The starting design was a nanobody (VHH) of 116 residues, modelled against a Vibrio protein with an antitoxin Xre/MbcA/ParS-like toxin-binding domain. Numbering runs sequentially along each chain and follows no antibody scheme.

Target: MRAEKNQLVQTLKSWGATQAQIDAILPNRGNACDKRPDHLKQRQHIIESIDECLQLLFPDERKRQYFMSHPSRTVFFTQRKPLDVLASGSISDLEQSYHSIRSMLCI

Starting design: EVKLVESGGGLVQPGGSLRLSCAASGSISSFSLMGWYRQTPGKQRDLVADIALLGMTYYGDSVKGRFTISRDNTKNTVYLQMNSLKPEDTAVYYCYGELSPNDYYWGQGTQVTVSS

The binder's CDR2 lay against the target's helices. Its backbone from Leu53 to Met56 hydrogen-bonded to target Glu95, while binder Asp50 and Tyr58 met target Gln42. CDR1 touched target His39, Ile91 and Ser92, and CDR3, helped by framework Tyr37 and Trp106, covered the target loop from Asp34 to His39.

Every structure and outcome here was computed, by comparing predicted interfaces, and none was measured.

## Step 1: A52K

For A52K, the model expected binding to fall sharply. Binder Ala52 had rested against target Glu95, and with lysine the complex could not be placed reliably. A positive charge beside a glutamate looks attractive, but target Ile46 and Ile91 also lay nearby, and these greasy surroundings may have suited a long, charged side chain poorly.

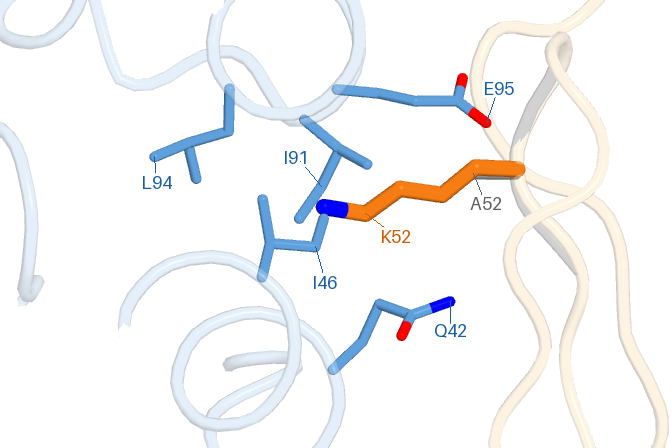
A52K laid onto the parent's pose near target Ile46, Ile91 and Glu95, with the old side chain gray, the new one orange and target residues blue. Here and below, any dashes link polar atoms that lie close in one sampled model; a bond that most other predictions lack is treated as absent in the text.

## Step 2: S32F, T57W, Y104I

According to the prediction, the variant with S32F, T57W and Y104I bound far worse than the parent sequence. Binder Ser32 had touched target Ser92, Thr57 had grazed Gln42 and His45, and Tyr104 had hydrogen-bonded to Asp34 while lying against Lys35 and Arg36. No dependable pose remained. Either the added aromatic bulk or the lost tyrosine could have been responsible.

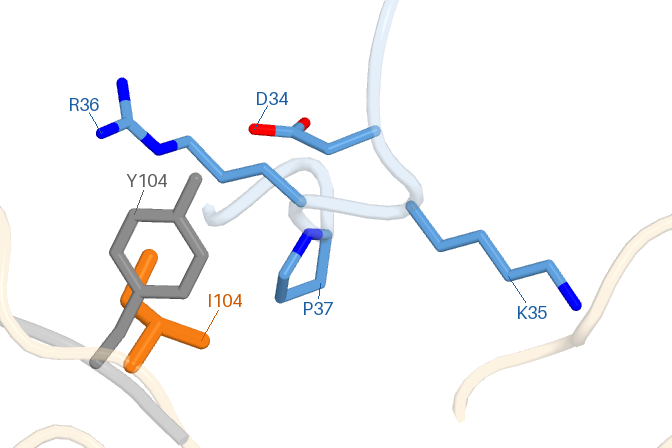
Y104I beside target Asp34, Lys35, Arg36 and Pro37.

## Step 3: L53G, L54I, Y96W

With L53G, L54I and Y96W together, binding probably deteriorated severely, and the model found no convincing arrangement. Binder Leu53 and Leu54 had bonded to target Glu95 through their backbone, and Tyr96 had hydrogen-bonded to target His39. Glycine loosens a loop, isoleucine branches close to the backbone, and tryptophan lacks tyrosine's hydroxyl, so each swap carried a plausible cost.

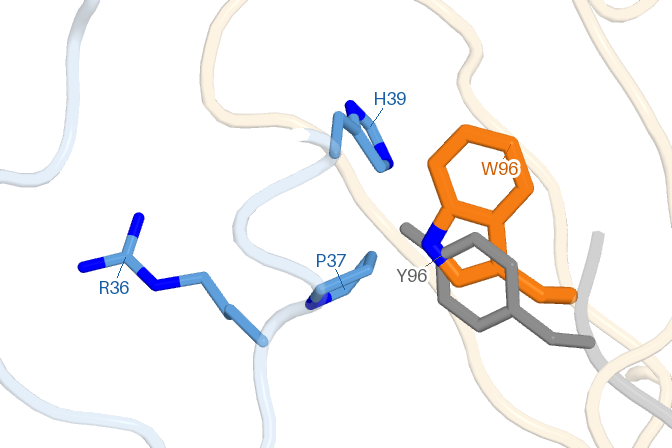
Y96W beside target Arg36, Pro37 and His39.

## Step 4: L33Y, L54N, Y96W

The combination of L33Y, L54N and Y96W came out as probably far looser than the parent sequence. Binder Leu33 had lain against target His39 and Ile91, and Tyr96 against Pro37 and His39. Enlarging both may have crowded the histidine, while asparagine took away the nonpolar surface that Leu54 had offered target His99. The pose was too uncertain to distinguish these explanations.

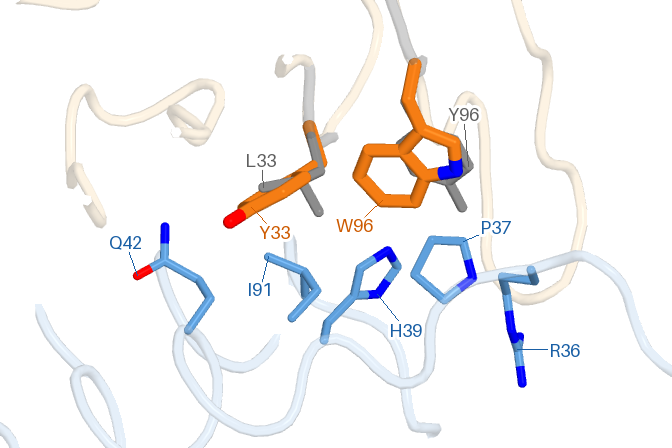
L33Y and Y96W laid onto the parent's pose near target Pro37, His39 and Ile91.

## Step 5: L54T

With L54T, the binder was predicted to grip the target far worse. Binder Leu54 had leaned on target Glu95 and His99, and threonine alone was enough to leave the docking unresolved. Shorter, more polar and branched near the backbone, it may have lost that contact or distorted the turn around Glu95. The changes at position 54 might therefore also account for steps 3 and 4.

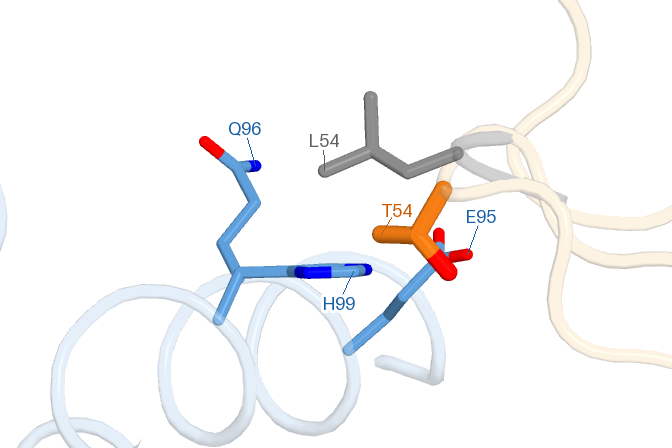
L54T laid onto the parent's pose near target Glu95, Gln96 and His99.

## Step 6: D50Y

Grafting D50Y onto the parent sequence plainly loosened its predicted grip. Binder Asp50 had hydrogen-bonded to target Gln42, whereas the tyrosine variant had no trustworthy placement. A compact carboxylate is a good partner for a glutamine amide, and a large ring probably could not reproduce that geometry.

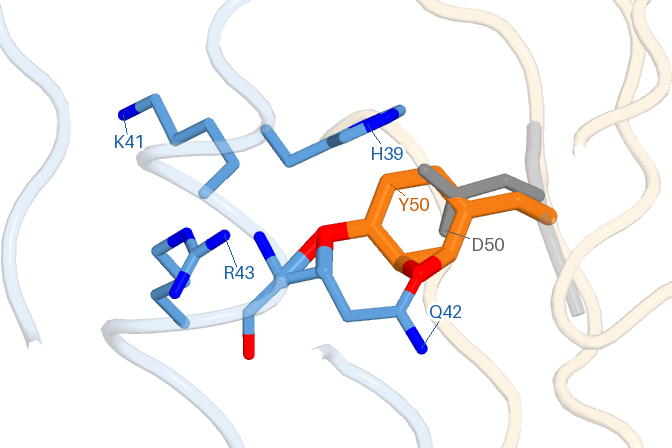
D50Y among target His39, Lys41, Gln42 and Arg43.

## Step 7: S32K, L53F, L54R

For S32K, L53F and L54R, the model expected a steep fall in binding. Binder Ser32 had met target Ser92, and both leucines belonged to the turn around target Glu95. The variant settled into no credible pose. As in step 1, positive charge near the glutamate did not bring a gain, though losing Leu54 could have masked the other effects.

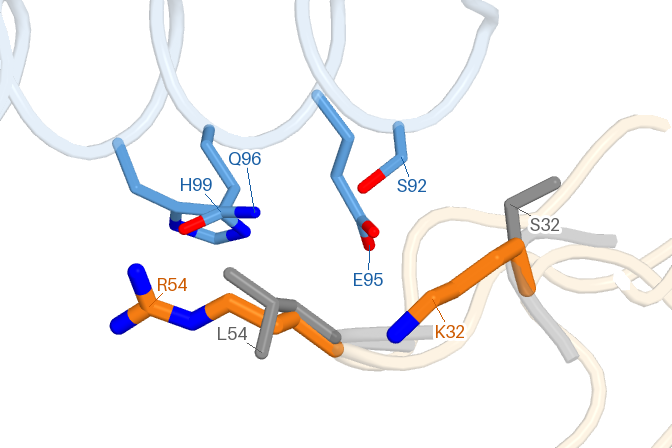
L54R and S32K near target Ser92, Glu95, Gln96 and His99.

## Step 8: T57Q

According to the prediction, the T57Q variant bound about as well as the parent sequence. Binder Thr57 had only brushed target Gln42 and His45. Gln57 gained a backbone-mediated hydrogen bond with His45, while binder Ser32 lost touch with target Ser92. A new hydrogen bond did not by itself mean a better design, and the starting sequence remained the parent.

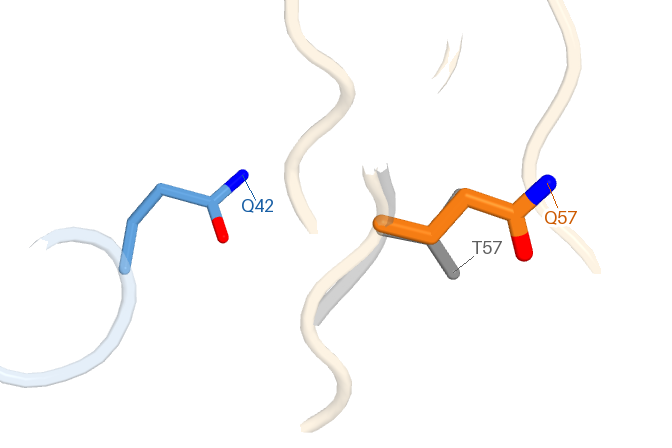
T57Q near target Gln42.

## Step 9: S32D, A52L, Y58F

For the variant with S32D, A52L and Y58F, binding probably improved by a clear margin. Binder Asp32 kept the contact with target Ser92 and added a hydrogen bond to Ser90. Leu52 reached target Ile91 as well as Glu95, and Phe58 lay against target Gln42 and His45, where tyrosine had met Lys41 and Gln42.

Elsewhere, binder Met56, Tyr96 and Tyr104 lost their hydrogen bonds to target Gln42, His39 and Asp34, respectively. Better nonpolar filling at position 52 may have outweighed those losses, but no swap was tested alone. All three were carried forward as the new parent sequence.

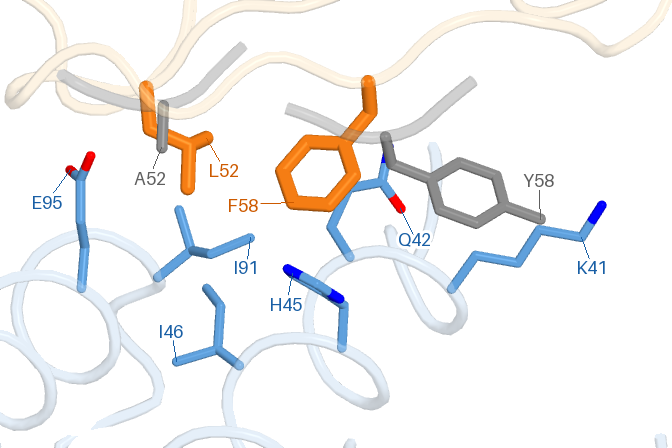
A52L and Y58F near target Gln42, His45, Ile91 and Glu95.

## Step 10: N102D

N102D came out as probably indistinguishable from the parent sequence in binding. Binder residue 102 only skimmed target Arg36 before and after, so the new charge found no steady salt bridge. Binder Asp50 also lost some close contact with target Gln42. The swap was not kept.

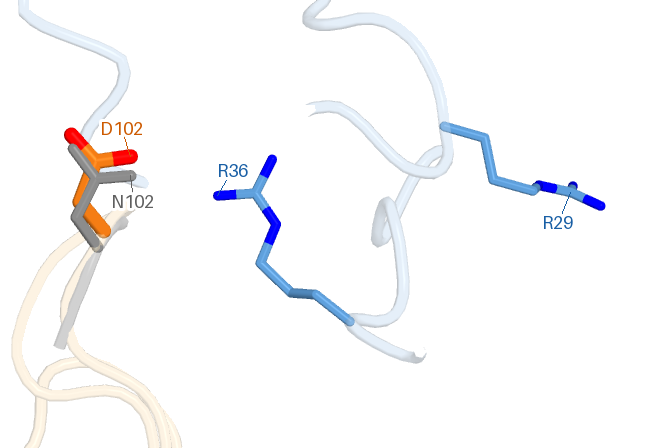
N102D near target Arg29 and Arg36.

## Step 11: S29L

With S29L, the binder was expected to grip the target about the same. Neither serine nor leucine at this CDR1 position made lasting contact, so the extra nonpolar surface apparently had nothing to bury against. The parent sequence stood.

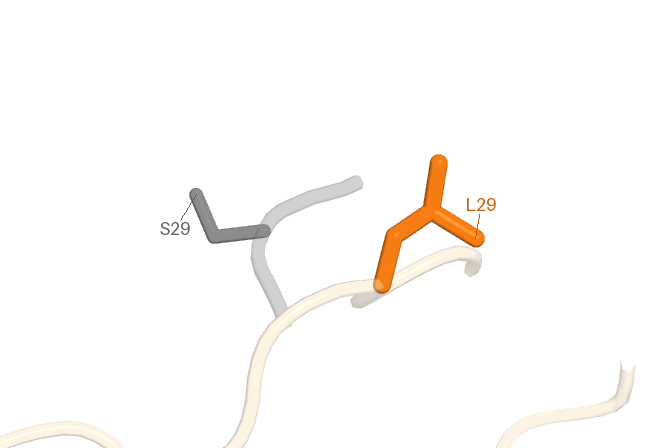
S29L, with no target residue close enough to be drawn.

## Step 12: L52F

Grafting L52F onto the parent sequence greatly loosened its predicted grip. Binder Leu52 had touched target Ile91 and Glu95, and phenylalanine kept these while also reaching Gln42 and Ile46. The wider contact does not explain the drop. One possibility is that the rigid ring overfilled the space and strained the neighbouring turn.

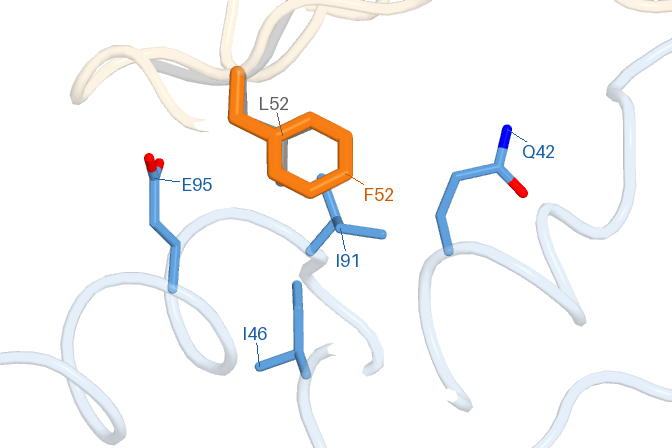
L52F among target Gln42, Ile46, Ile91 and Glu95.

## Step 13: E98L

For E98L, the model expected binding to hold. Binder Glu98 had lightly touched target Arg36 and His39, and leucine did likewise while also grazing Ile91. Binder Asn102 gained a hydrogen bond to Arg36, but Asp32 lost its bond to target Ser90 and Leu33 left Ile91. These shifts may have cancelled out, and Glu98 stayed.

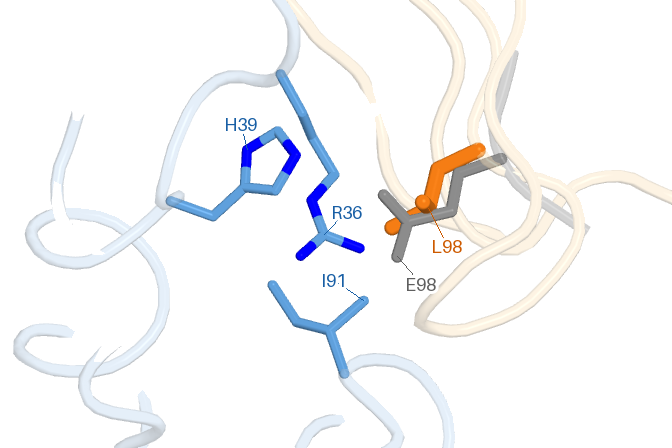
E98L near target Arg36, His39 and Ile91.

## Step 14: L52G, L54G, Y104L

According to the prediction, the variant with L52G, L54G and Y104L bound far worse than the parent sequence, and its position on the target was uncertain. Binder Leu52 and Leu54 had together covered target Ile91, Glu95, Gln96 and His99, while Tyr104 had rested on Arg36. The glycines removed that cover and probably made CDR2 floppier, though the lost tyrosine may also have mattered.

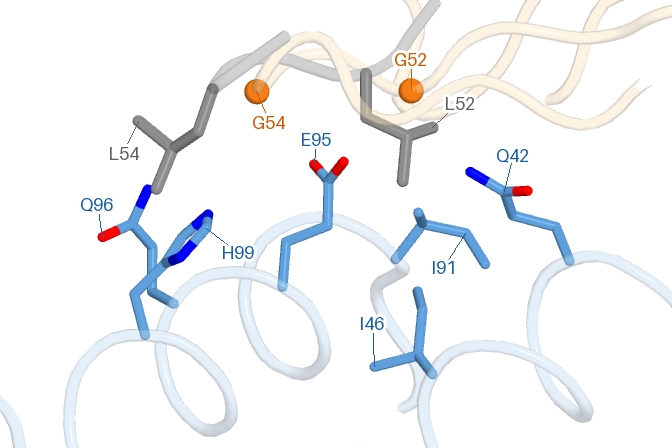
L54G and L52G near target Ile91, Glu95, Gln96 and His99.

## Step 15: L53I

For the L53I variant, binding probably persisted unchanged. Binder Ile53 made the same backbone hydrogen bond to target Glu95 as leucine had. Since this position worked through its main chain, a similar side chain could plausibly stand in. The parent sequence kept Leu53.

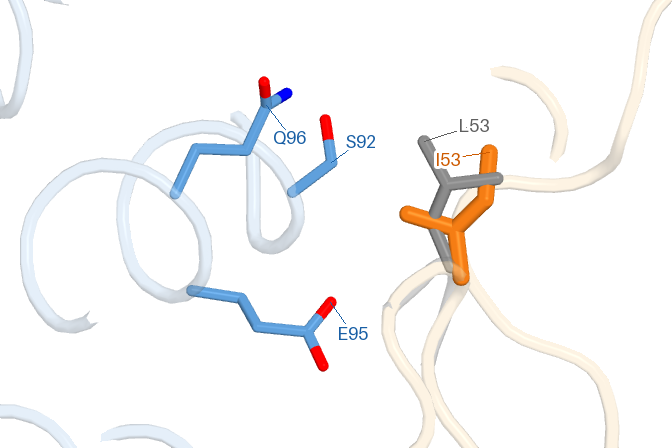
L53I near target Ser92, Glu95 and Gln96.

## Step 16: L52H

L52H came out as probably much looser than the parent sequence. Binder Leu52's contacts with target Ile91 and Glu95 gave way to an ill-defined complex. Histidine is both rigid and polar, and together with the lysine and phenylalanine results it suggested that this space preferred a modest aliphatic side chain.

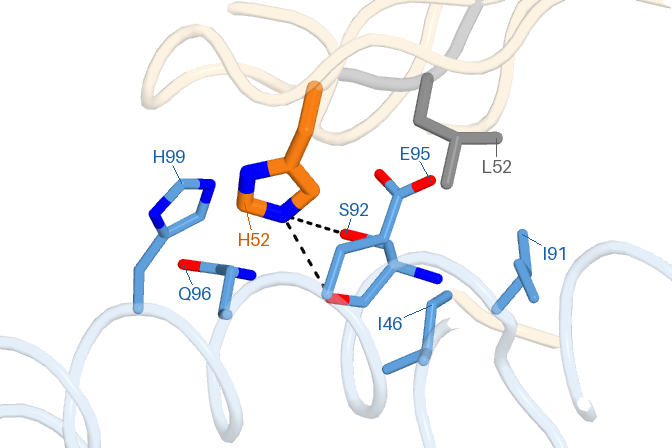
L52H near target Ile46, Ile91 and Glu95.

## Step 17: I28D, D32I, L54F

With I28D, D32I and L54F, the binder was predicted to grip plainly worse. Binder position 28 had no steady contact either way. Ile32 still touched target Ser92 but could not make aspartate's hydrogen bond to Ser90. Phe54 kept the backbone bond to target Glu95 and contact with Glu95 and Gln96, yet lost His99.

Binder Glu98 gained a hydrogen bond to target His39, while Leu33 and Pro101 slipped off target Ile91 and Ser90. A large nonpolar residue at 54 thus allowed a recognisable pose, but the decline could not be assigned to one swap.

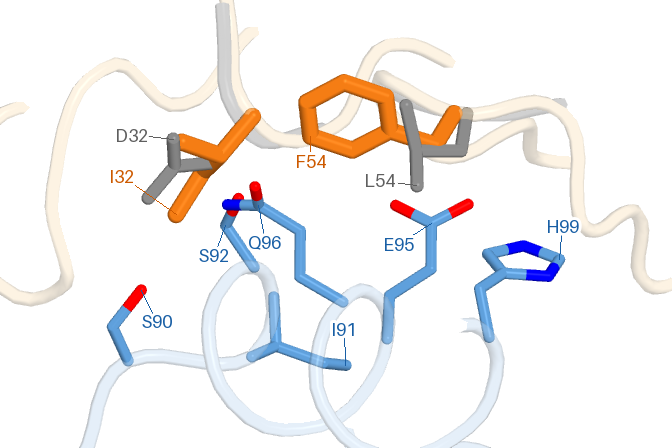
L54F and D32I near target Ser90, Ser92, Glu95 and His99.

## Step 18: F58L

Grafting F58L onto the parent sequence clearly improved its predicted grip. Binder Phe58 had lain against target Gln42 and His45, whereas leucine met Lys41 and Gln42. Binder Leu52 now also reached target Gln42 and Ile46, and Glu98 hydrogen-bonded to His39. Meanwhile binder Asp32 left target Ser90 and Ser92, and Leu33 left Ile91. The smaller side chain may have let CDR2 settle closer to the helix carrying Gln42, and the swap was kept.

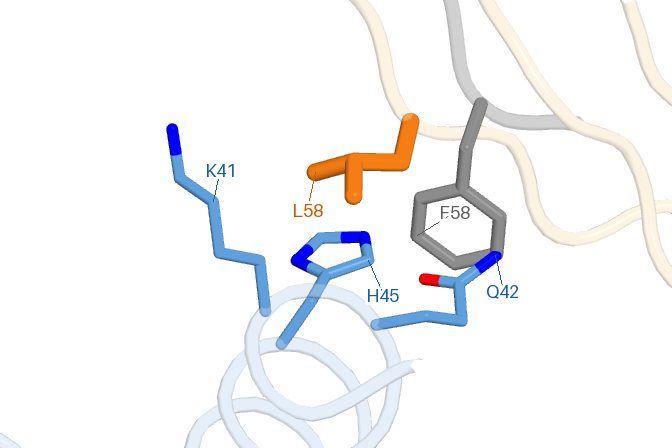
F58L beside target Lys41, Gln42 and His45.

## What the predictions favor

The best design overall came from step 18 and differed from the start by S32D, A52L and Y58L. It was predicted to bind far better than the starting design, although confidence in its interface was only moderate.

Final design: EVKLVESGGGLVQPGGSLRLSCAASGSISSFDLMGWYRQTPGKQRDLVADILLLGMTLYGDSVKGRFTISRDNTKNTVYLQMNSLKPEDTAVYYCYGELSPNDYYWGQGTQVTVSS

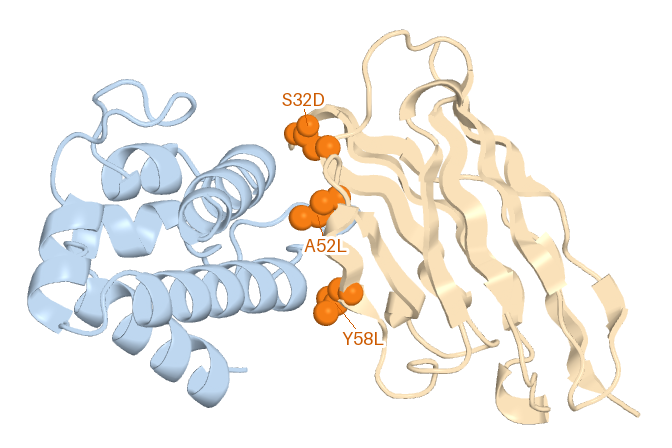
The final complex, with the target pale blue, the binder pale orange and the side chains that differ from the start as orange spheres.

The predictions favored a binder whose CDR2 backbone, from 53 to 56, hydrogen-bonded to target Glu95, with aliphatic side chains around it. Leucine suited position 52, against target Gln42, Ile46, Ile91 and Glu95, and position 54, against Glu95, Gln96 and His99. Binder Met56, never varied, covered target Ile46 and Tyr98. Beside target Gln42, the model preferred aspartate to tyrosine at 50 and leucine to phenylalanine at 58.

The target loop formed a second patch, where binder Tyr37, Tyr96 and Trp106 surrounded Pro37, and Pro101 and Tyr104 met Arg36. Binder Glu98 ended with a salt bridge to Arg36, though leucine had served equally in an earlier parent. Positions 29, 53, 57 and 102 tolerated their single swaps without gain, and Asp32, lacking final contacts, was of uncertain value.

The predictions argued against charged or ring-shaped side chains at 52, aromatic bulk at 50, and giving up Leu54, since every variant that replaced it fared worse.